Editing a nanobody against a plasmid stabilisation system protein

The target is a plasmid stabilisation system protein from Pseudomonadota: MIVHLLPEAIVDLENVGDYIALDNPRRAVTFIQELRDKCLSLADMPYAFPIVPRYERFGIRHRIYGNYQIFYRVVESDERIDIVHILHSARNYAAILFP

The starting binder is this nanobody, numbered sequentially rather than by an antibody scheme: AVQLQASGGGFVQPGGSLRLSCAASGFDFDLYVMGWFRQAPGKEREFVSAIRASSGITYYADSVKGRFTISRDNSKNTVYLQMNSLRAEDTATYYCARASWFNFNTDDIDKIFDVWGQGTQVTVSS

Predicted structure:
Amino acid sequence: MIVHLLPEAIVDLENVGDYIALDNPRRAVTFIQELRDKCLSLADMPYAFPIVPRYERFGIRHRIYGNYQIFYRVVESDERIDIVHILHSARNYAAILFP
Amino acid sequence: AVQLQASGGGFVQPGGSLRLSCAASGFDFDLYVMGWFRQAPGKEREFVSAIRASSGITYYADSVKGRFTISRDNSKNTVYLQMNSLRAEDTATYYCARASWFNFNTDDIDKIFDVWGQGTQVTVSS
Repeated sequence: MIVHLLPEAIVDLENVGDYIALDNPRRAVTFIQELRDKCLSLADMPYAFPIVPRYERFGIRHRIYGNYQIFYRVVESDERIDIVHILHSARNYAAILFP
Repeated sequence: AVQLQASGGGFVQPGGSLRLSCAASGFDFDLYVMGWFRQAPGKEREFVSAIRASSGITYYADSVKGRFTISRDNSKNTVYLQMNSLRAEDTATYYCARASWFNFNTDDIDKIFDVWGQGTQVTVSS
């Protein structure tokens, strides 16, 4: 299965790095690498993480890593995973994902 | 294998122009920041320019602002450096590099970049 980070998710990664770098620039680099690896590893376990509660009809799953959530969907017809956003856990992700 | 191959260097008169290219392979180019560095004989390697993956935000060293333009073509896995109004002090070996993340205000910028190309020589002389 192929993992595709949508342009919005790539911008999210850039923003995560910028936020961490205010305090620790080297950690920004390493954490972004870890987040990317967690995104890519979904290819081997696409259904391992739960669907976002109360919004099940949208089929968006989420994986928690550190203080961040990786939001993705499985597009079975294309054997593809789309990473739709990567957001800090404190954010109101429903307004971003399900407006 | 992860590879970066820089090309397009050469000999040019002051005031002239050159366009450098860096072809990438072996990794998902769309996910990475790309940058250019240069090193003149007897000097430390210095940052020239960088471009982010998706946002397209560009960064330039003060010495090249207004004269150089970085760009990328993700369909060709290639980053470019258009160098205009060249000066003798621009003479150097130019290297392309990639990084997972980049912000110009960070110390040790060169340590953020993890894969480096071979380099291409640019010589600006009368």

All structures and binding outcomes here are computed predictions, not measurements.

Do you think S100→V and K111→E, both in the binder's CDR3 loop, push predicted affinity up or down? Up, and this variant becomes the current lead. Valine gives up serine's side-chain hydrogen bond to target R36, keeps the backbone one, and adds a nonpolar contact with target I32. Binder K111 has no stable partner, whereas E111 grazes the oppositely charged target R26. Either edit could be responsible.

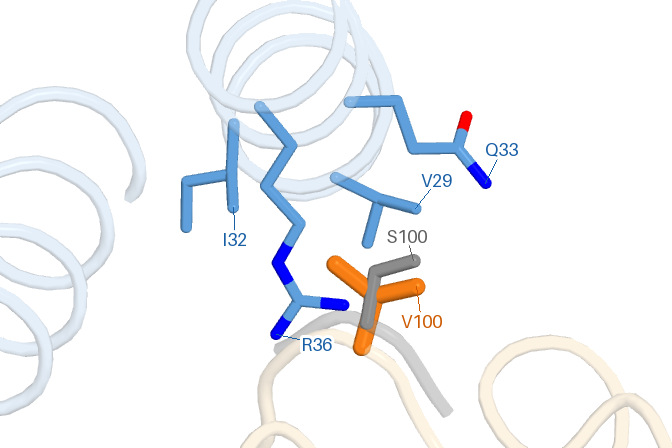
S100→V is shown with the old side chain in gray, the new one in orange, and target V29, I32, Q33 and R36 in blue. In every panel, a dashed line is a polar contact in that particular model; the text goes by what most predictions agree on, which may be fewer bonds.

Does the variant with V100→S and T106→S, also in CDR3, show enhanced affinity over the current lead? No, its predicted affinity is diminished. S100 hydrogen-bonds to target R36, but both it and its neighbor W101 lose touch with target I32. Without threonine's methyl group, S106 only brushes target P25. Reduced nonpolar packing is a plausible cause.

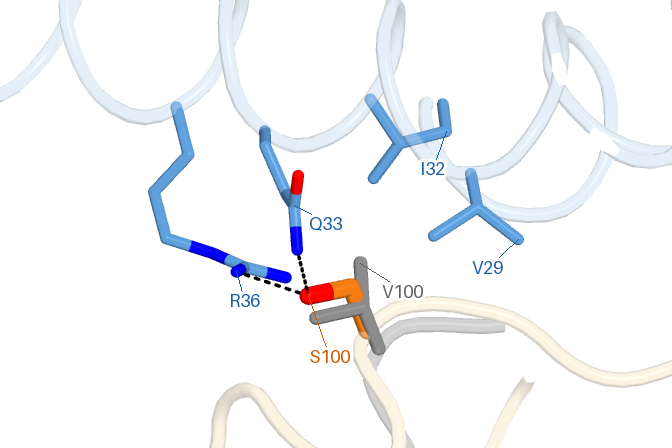
V100→S is shown beside target V29, I32, Q33 and R36.

Should the pairing of R52→L in CDR2 with V100→P be avoided? Yes, predicted binding drops sharply. The variant cannot be placed reliably on the target, so its contacts are unknown. Chemically, leucine cannot replace the salt bridge from binder R52 to target D18, and proline restricts the backbone where V100 meets target I32 and R36.

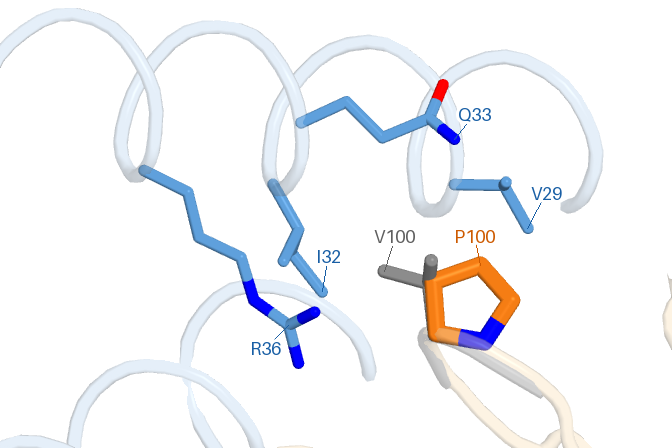
V100→P is overlaid on the current lead's pose, near target V29, I32, Q33 and R36.

If you tried S54→L in CDR2 together with V100→M, what would you anticipate? The prediction is a steep decline. L54 rests against target P7 and I10 but lacks serine's hydrogen bonds to target P7 and E14. M100 leans on target R36 instead of I32. Nearby, binder A53 loses its bond to target E14, and binder L31 leaves target L5. New contacts elsewhere, including salt bridges to target E14 and R26, apparently fail to compensate.

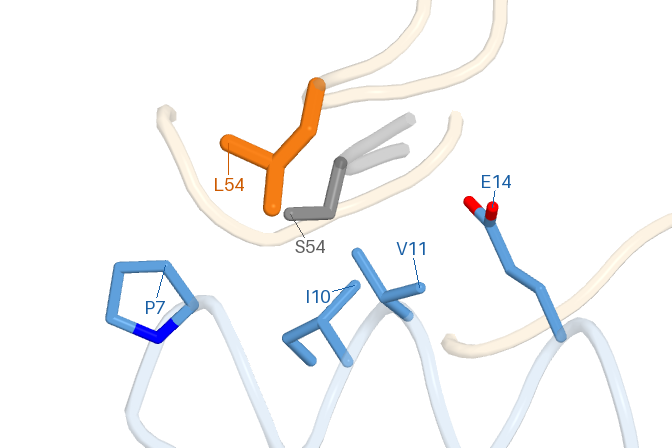
S54→L is shown with target P7, I10, V11 and E14.

Do V100→Q and W101→N leave the binder's affinity intact? No, predicted affinity plunges. In the current lead, W101 lies across target G17, D18, A21, A28 and I32 and hydrogen-bonds to D18. Swapping it and V100 for polar amides removes much nonpolar surface, though no trustworthy complex emerges to confirm that explanation.

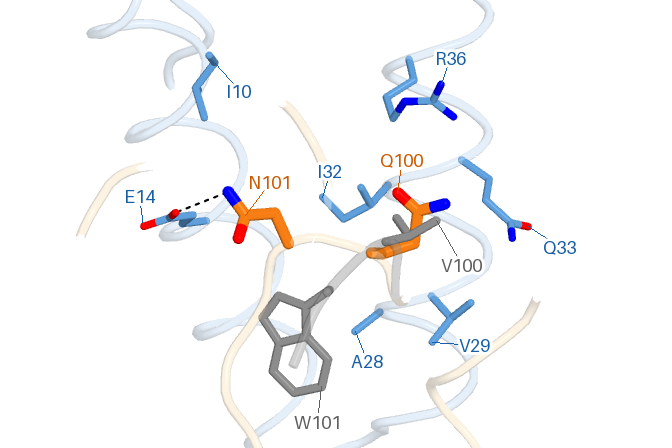
W101→N and V100→Q are shown with target I10, E14, A28, V29, I32, Q33 and R36.

Do V100→T and T106→L leave binding unchanged? No, modeled binding goes down a long way. T100 touches target R36 but loses valine's backbone bond to it and the packing against target I32. L106 still meets target P25, and binder W101 gains a hydrogen bond to the backbone of target E14. Threonine resembles valine in shape, so its polar hydroxyl may be a poor match here.

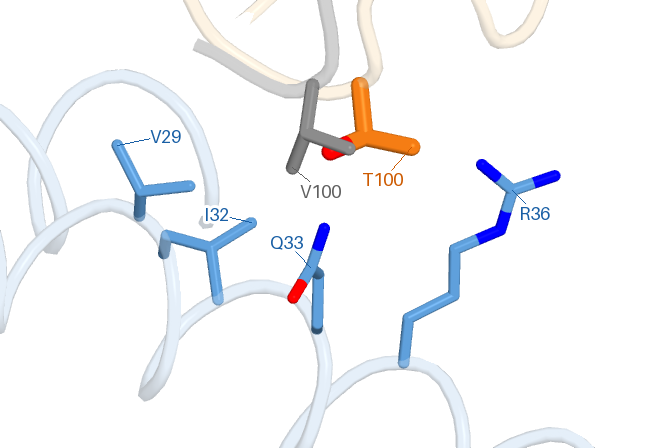
V100→T is shown beside target V29, I32, Q33 and R36.

Which way would you say S54→Y pushes predicted affinity? Down. Like leucine, tyrosine lies against target P7 and I10 while giving up the hydrogen bonds to target P7 and E14. A bulky side chain may keep this loop's backbone from settling against the target.

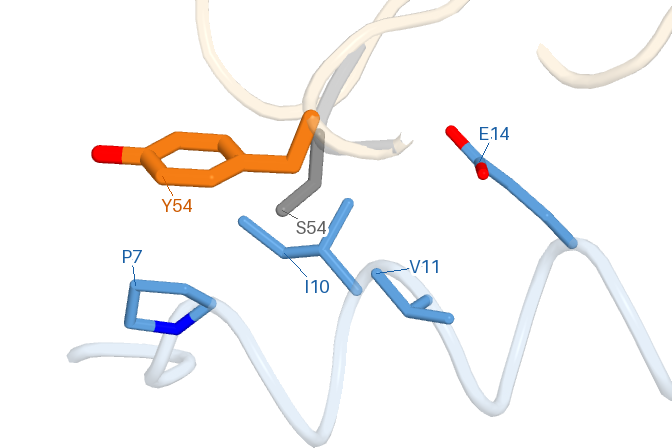
S54→Y is shown with target P7, I10, V11 and E14.

Does the S54→G variant show enhanced affinity over the current lead? Yes, predicted affinity is enhanced, and it becomes the current lead. Glycine gives up serine's contacts with target P7 and I10 but preserves the backbone hydrogen bond to target E14, which leucine and tyrosine both lose. Its small size and flexibility may help CDR2 fit around that glutamate.

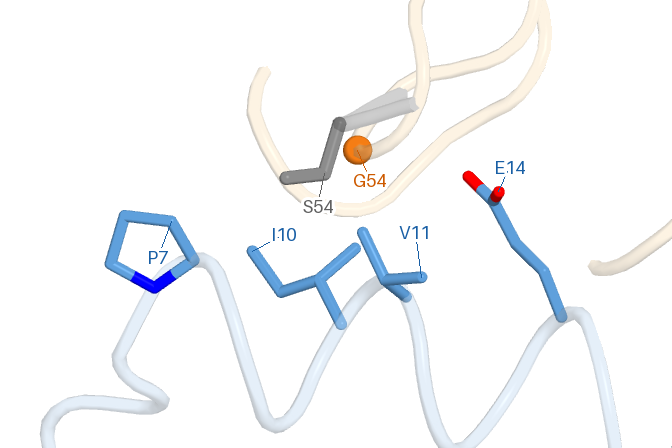
S54→G is shown with target P7, I10, V11 and E14.

Should G54→S combined with S55→E be avoided? Yes, computed binding drops. The restored S54 bonds to target E14 through both backbone and side chain. Binder S55 does the same in the current lead, but E55 finds no lasting contact. Repulsion between the glutamates probably adds to the cost of undoing the glycine edit.

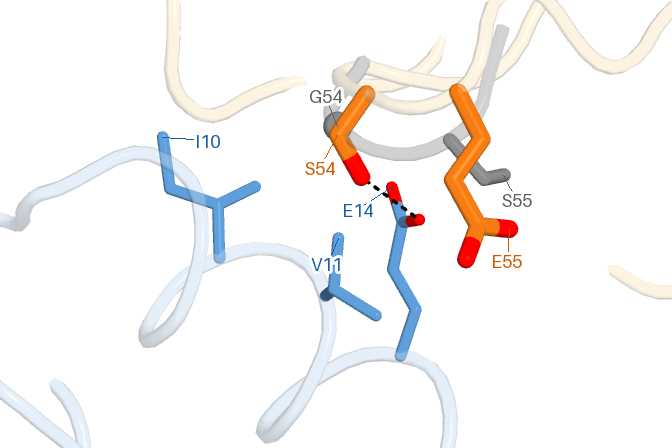
G54→S and S55→E are shown with target I10, V11 and E14.

What outcome would you anticipate from W101→S alone? A large decline in predicted binding. Serine touches target V29 and I32 but loses tryptophan's reach across target G17, D18, A21 and A28, along with the hydrogen bond to D18. Binder N103 picks up target A21, apparently a poor substitute. The target's small glycine and alanines seem to leave room that a broad ring fills well.

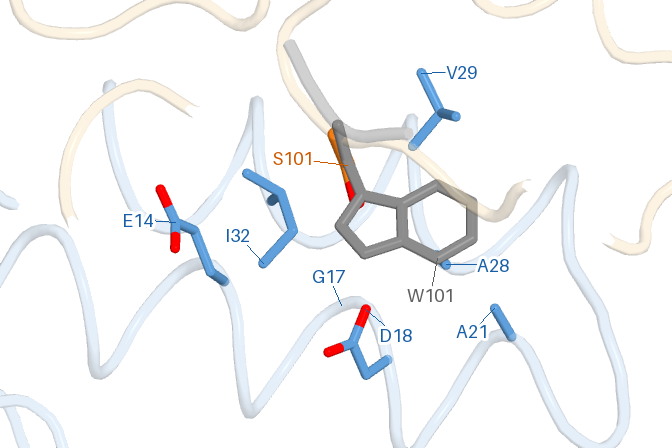
W101→S is shown among target E14, G17, D18, A21, A28, V29 and I32.

Is affinity left intact by S55→T and V100→P? No, it is predicted to drop. T55 retains serine's hydrogen bonds to target E14 and adds contact with target V11. V100, now against target I32 and Q33, gives way to a proline against V29 and Q33. Losing I32 or stiffening the loop may be the cost, though the edits are not separated.

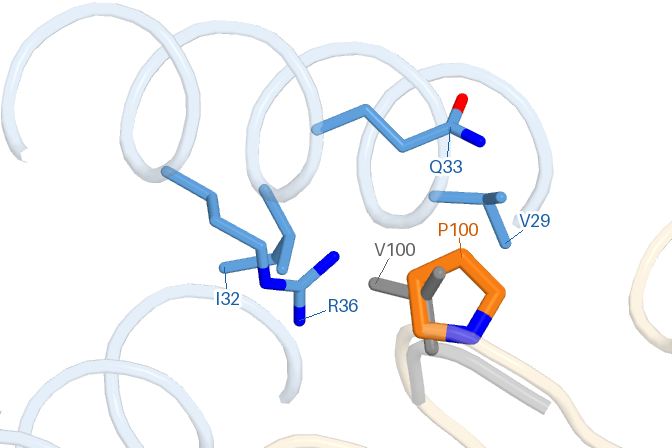
V100→P is shown beside target V29, I32, Q33 and R36.

Do the CDR1 edits D30→T and Y32→T leave binding unchanged? No, predicted binding goes down. Binder position 30 only skims target I10 either way. Y32, however, lies against target R36 and hydrogen-bonds to it, while the shorter threonine holds no contact. Binder V100 also loses target I32, suggesting that the tyrosine helps organize this patch.

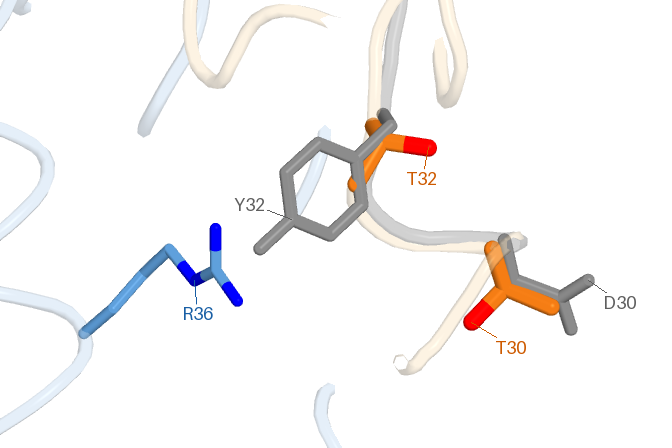
Y32→T and D30→T are shown with target R36.

Do you think T106→L alone pushes predicted affinity up or down? Neither direction, it seems, so the current lead keeps threonine. T106 by now has no persistent target contact, and leucine reaches target P25 without evident benefit. This points toward V100→T as the cause of the earlier paired loss, although that variant lacks G54.

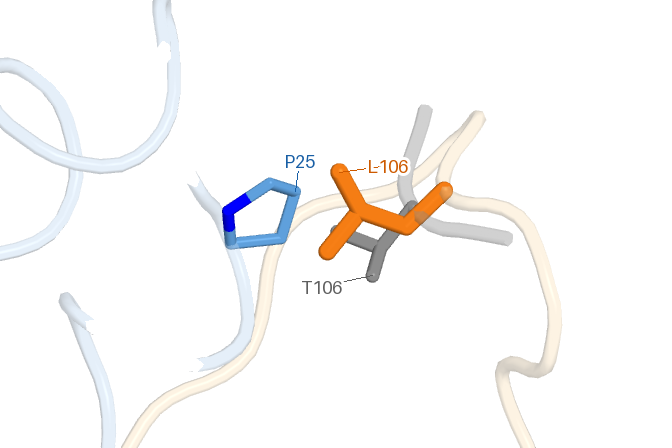
T106→L is shown beside target P25.

Does combining V33→A in CDR1 with F104→G in CDR3 enhance affinity over the current lead? Yes, predicted affinity rises, and both edits join the current lead. Neither position engages the target steadily before or after, so direct contacts do not explain the gain. Binder W101 does newly touch target E14 and hydrogen-bond to its backbone, so trimming these side chains may let the tryptophan seat differently.

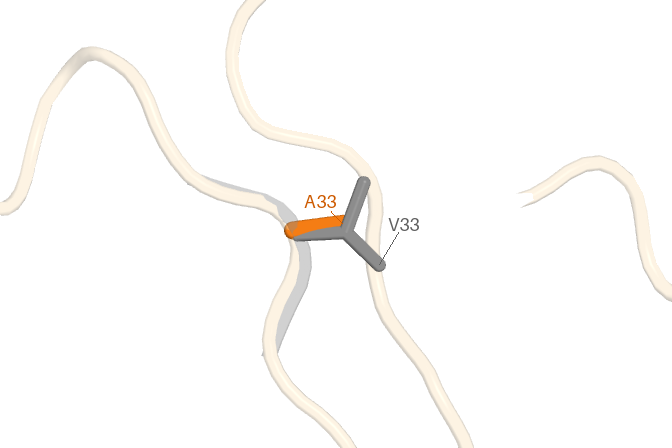
V33→A is shown with no target residue close enough to draw.

Should R52→Y together with W101→Y be avoided? Yes, modeled binding falls steeply. Y52 touches target E14 and D18, but a neutral hydrogen bond replaces the salt bridge to D18. Y101 makes hydrogen bonds to target G17 and D18 and reaches V29, yet loses tryptophan's contacts with target E14, A21 and I32. Hydrogen bonds seem unable to make up for the missing charge, the smaller ring, or both.

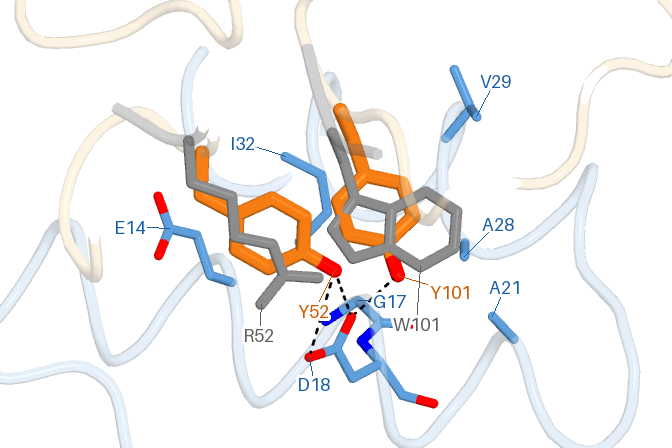
W101→Y and R52→Y are shown among target E14, G17, D18, A21, A28, V29 and I32.

If you tried R52→N by itself, what would you expect? The prediction is a large decline. Asparagine still touches target E14, but it is short and neutral, and the salt bridge to target D18 disappears. This acidic stretch of helix appears to need arginine's charge and reach.

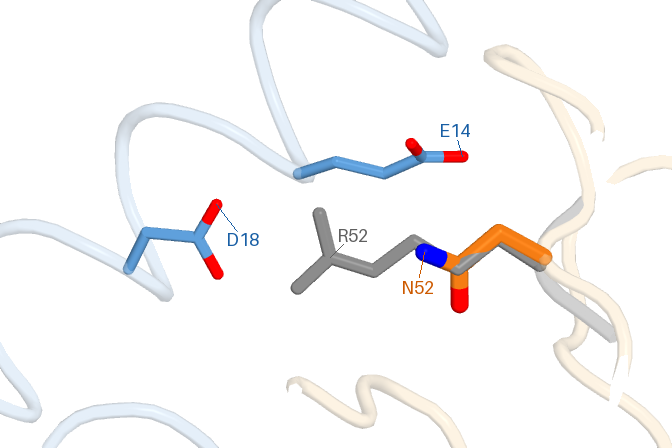
R52→N is shown with target E14 and D18.

Do L31→I and Y32→L in CDR1 leave affinity intact? No, predicted affinity drops. I31 keeps leucine's contacts with target L5, I10 and R36. L32 scarcely reaches target R36 and lacks tyrosine's hydrogen-bonding hydroxyl, making it the likelier cause.

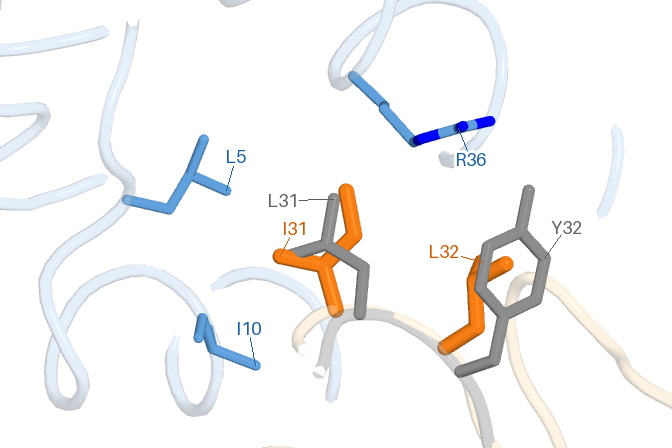
L31→I and Y32→L are shown with target L5, I10 and R36.

The best design overall carries V33→A, S54→G, S100→V, F104→G and K111→E. It has a confidently modeled interface and is predicted to bind far better than the starting nanobody: AVQLQASGGGFVQPGGSLRLSCAASGFDFDLYAMGWFRQAPGKEREFVSAIRAGSGITYYADSVKGRFTISRDNSKNTVYLQMNSLRAEDTATYYCARAVWFNGNTDDIDEIFDVWGQGTQVTVSS

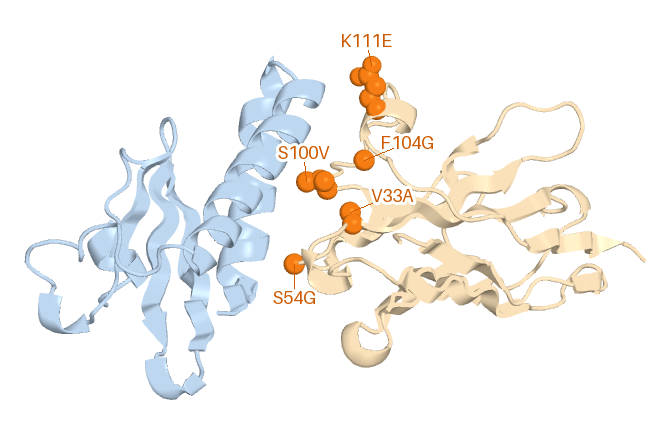
The whole final complex shows the target in pale blue, the binder in pale orange, and side chains that differ from the start as orange spheres.

Against this target, the predictions favor a binder anchored by W101 and R52: a broad ring over the helical surface around target G17, A21 and A28, and a long, positive side chain for target D18. Around target E14, they favor a compact loop of A53, G54 and S55, offering backbone hydrogen bonds and a hydroxyl. Nonpolar L31 covers target L5 and I10, while Y32 supplies a ring and a hydrogen bond for target R36.

Valine is the preferred residue at binder position 100, where it ends up against target V29, and E111 ends up against target R26. Both come from paired edits, as do the small A33 and G104, so their individual value is uncertain. The predictions argue against shrinking W101, neutralizing R52, adding bulk at binder position 54, placing an acid at 55, or removing the ring at 32.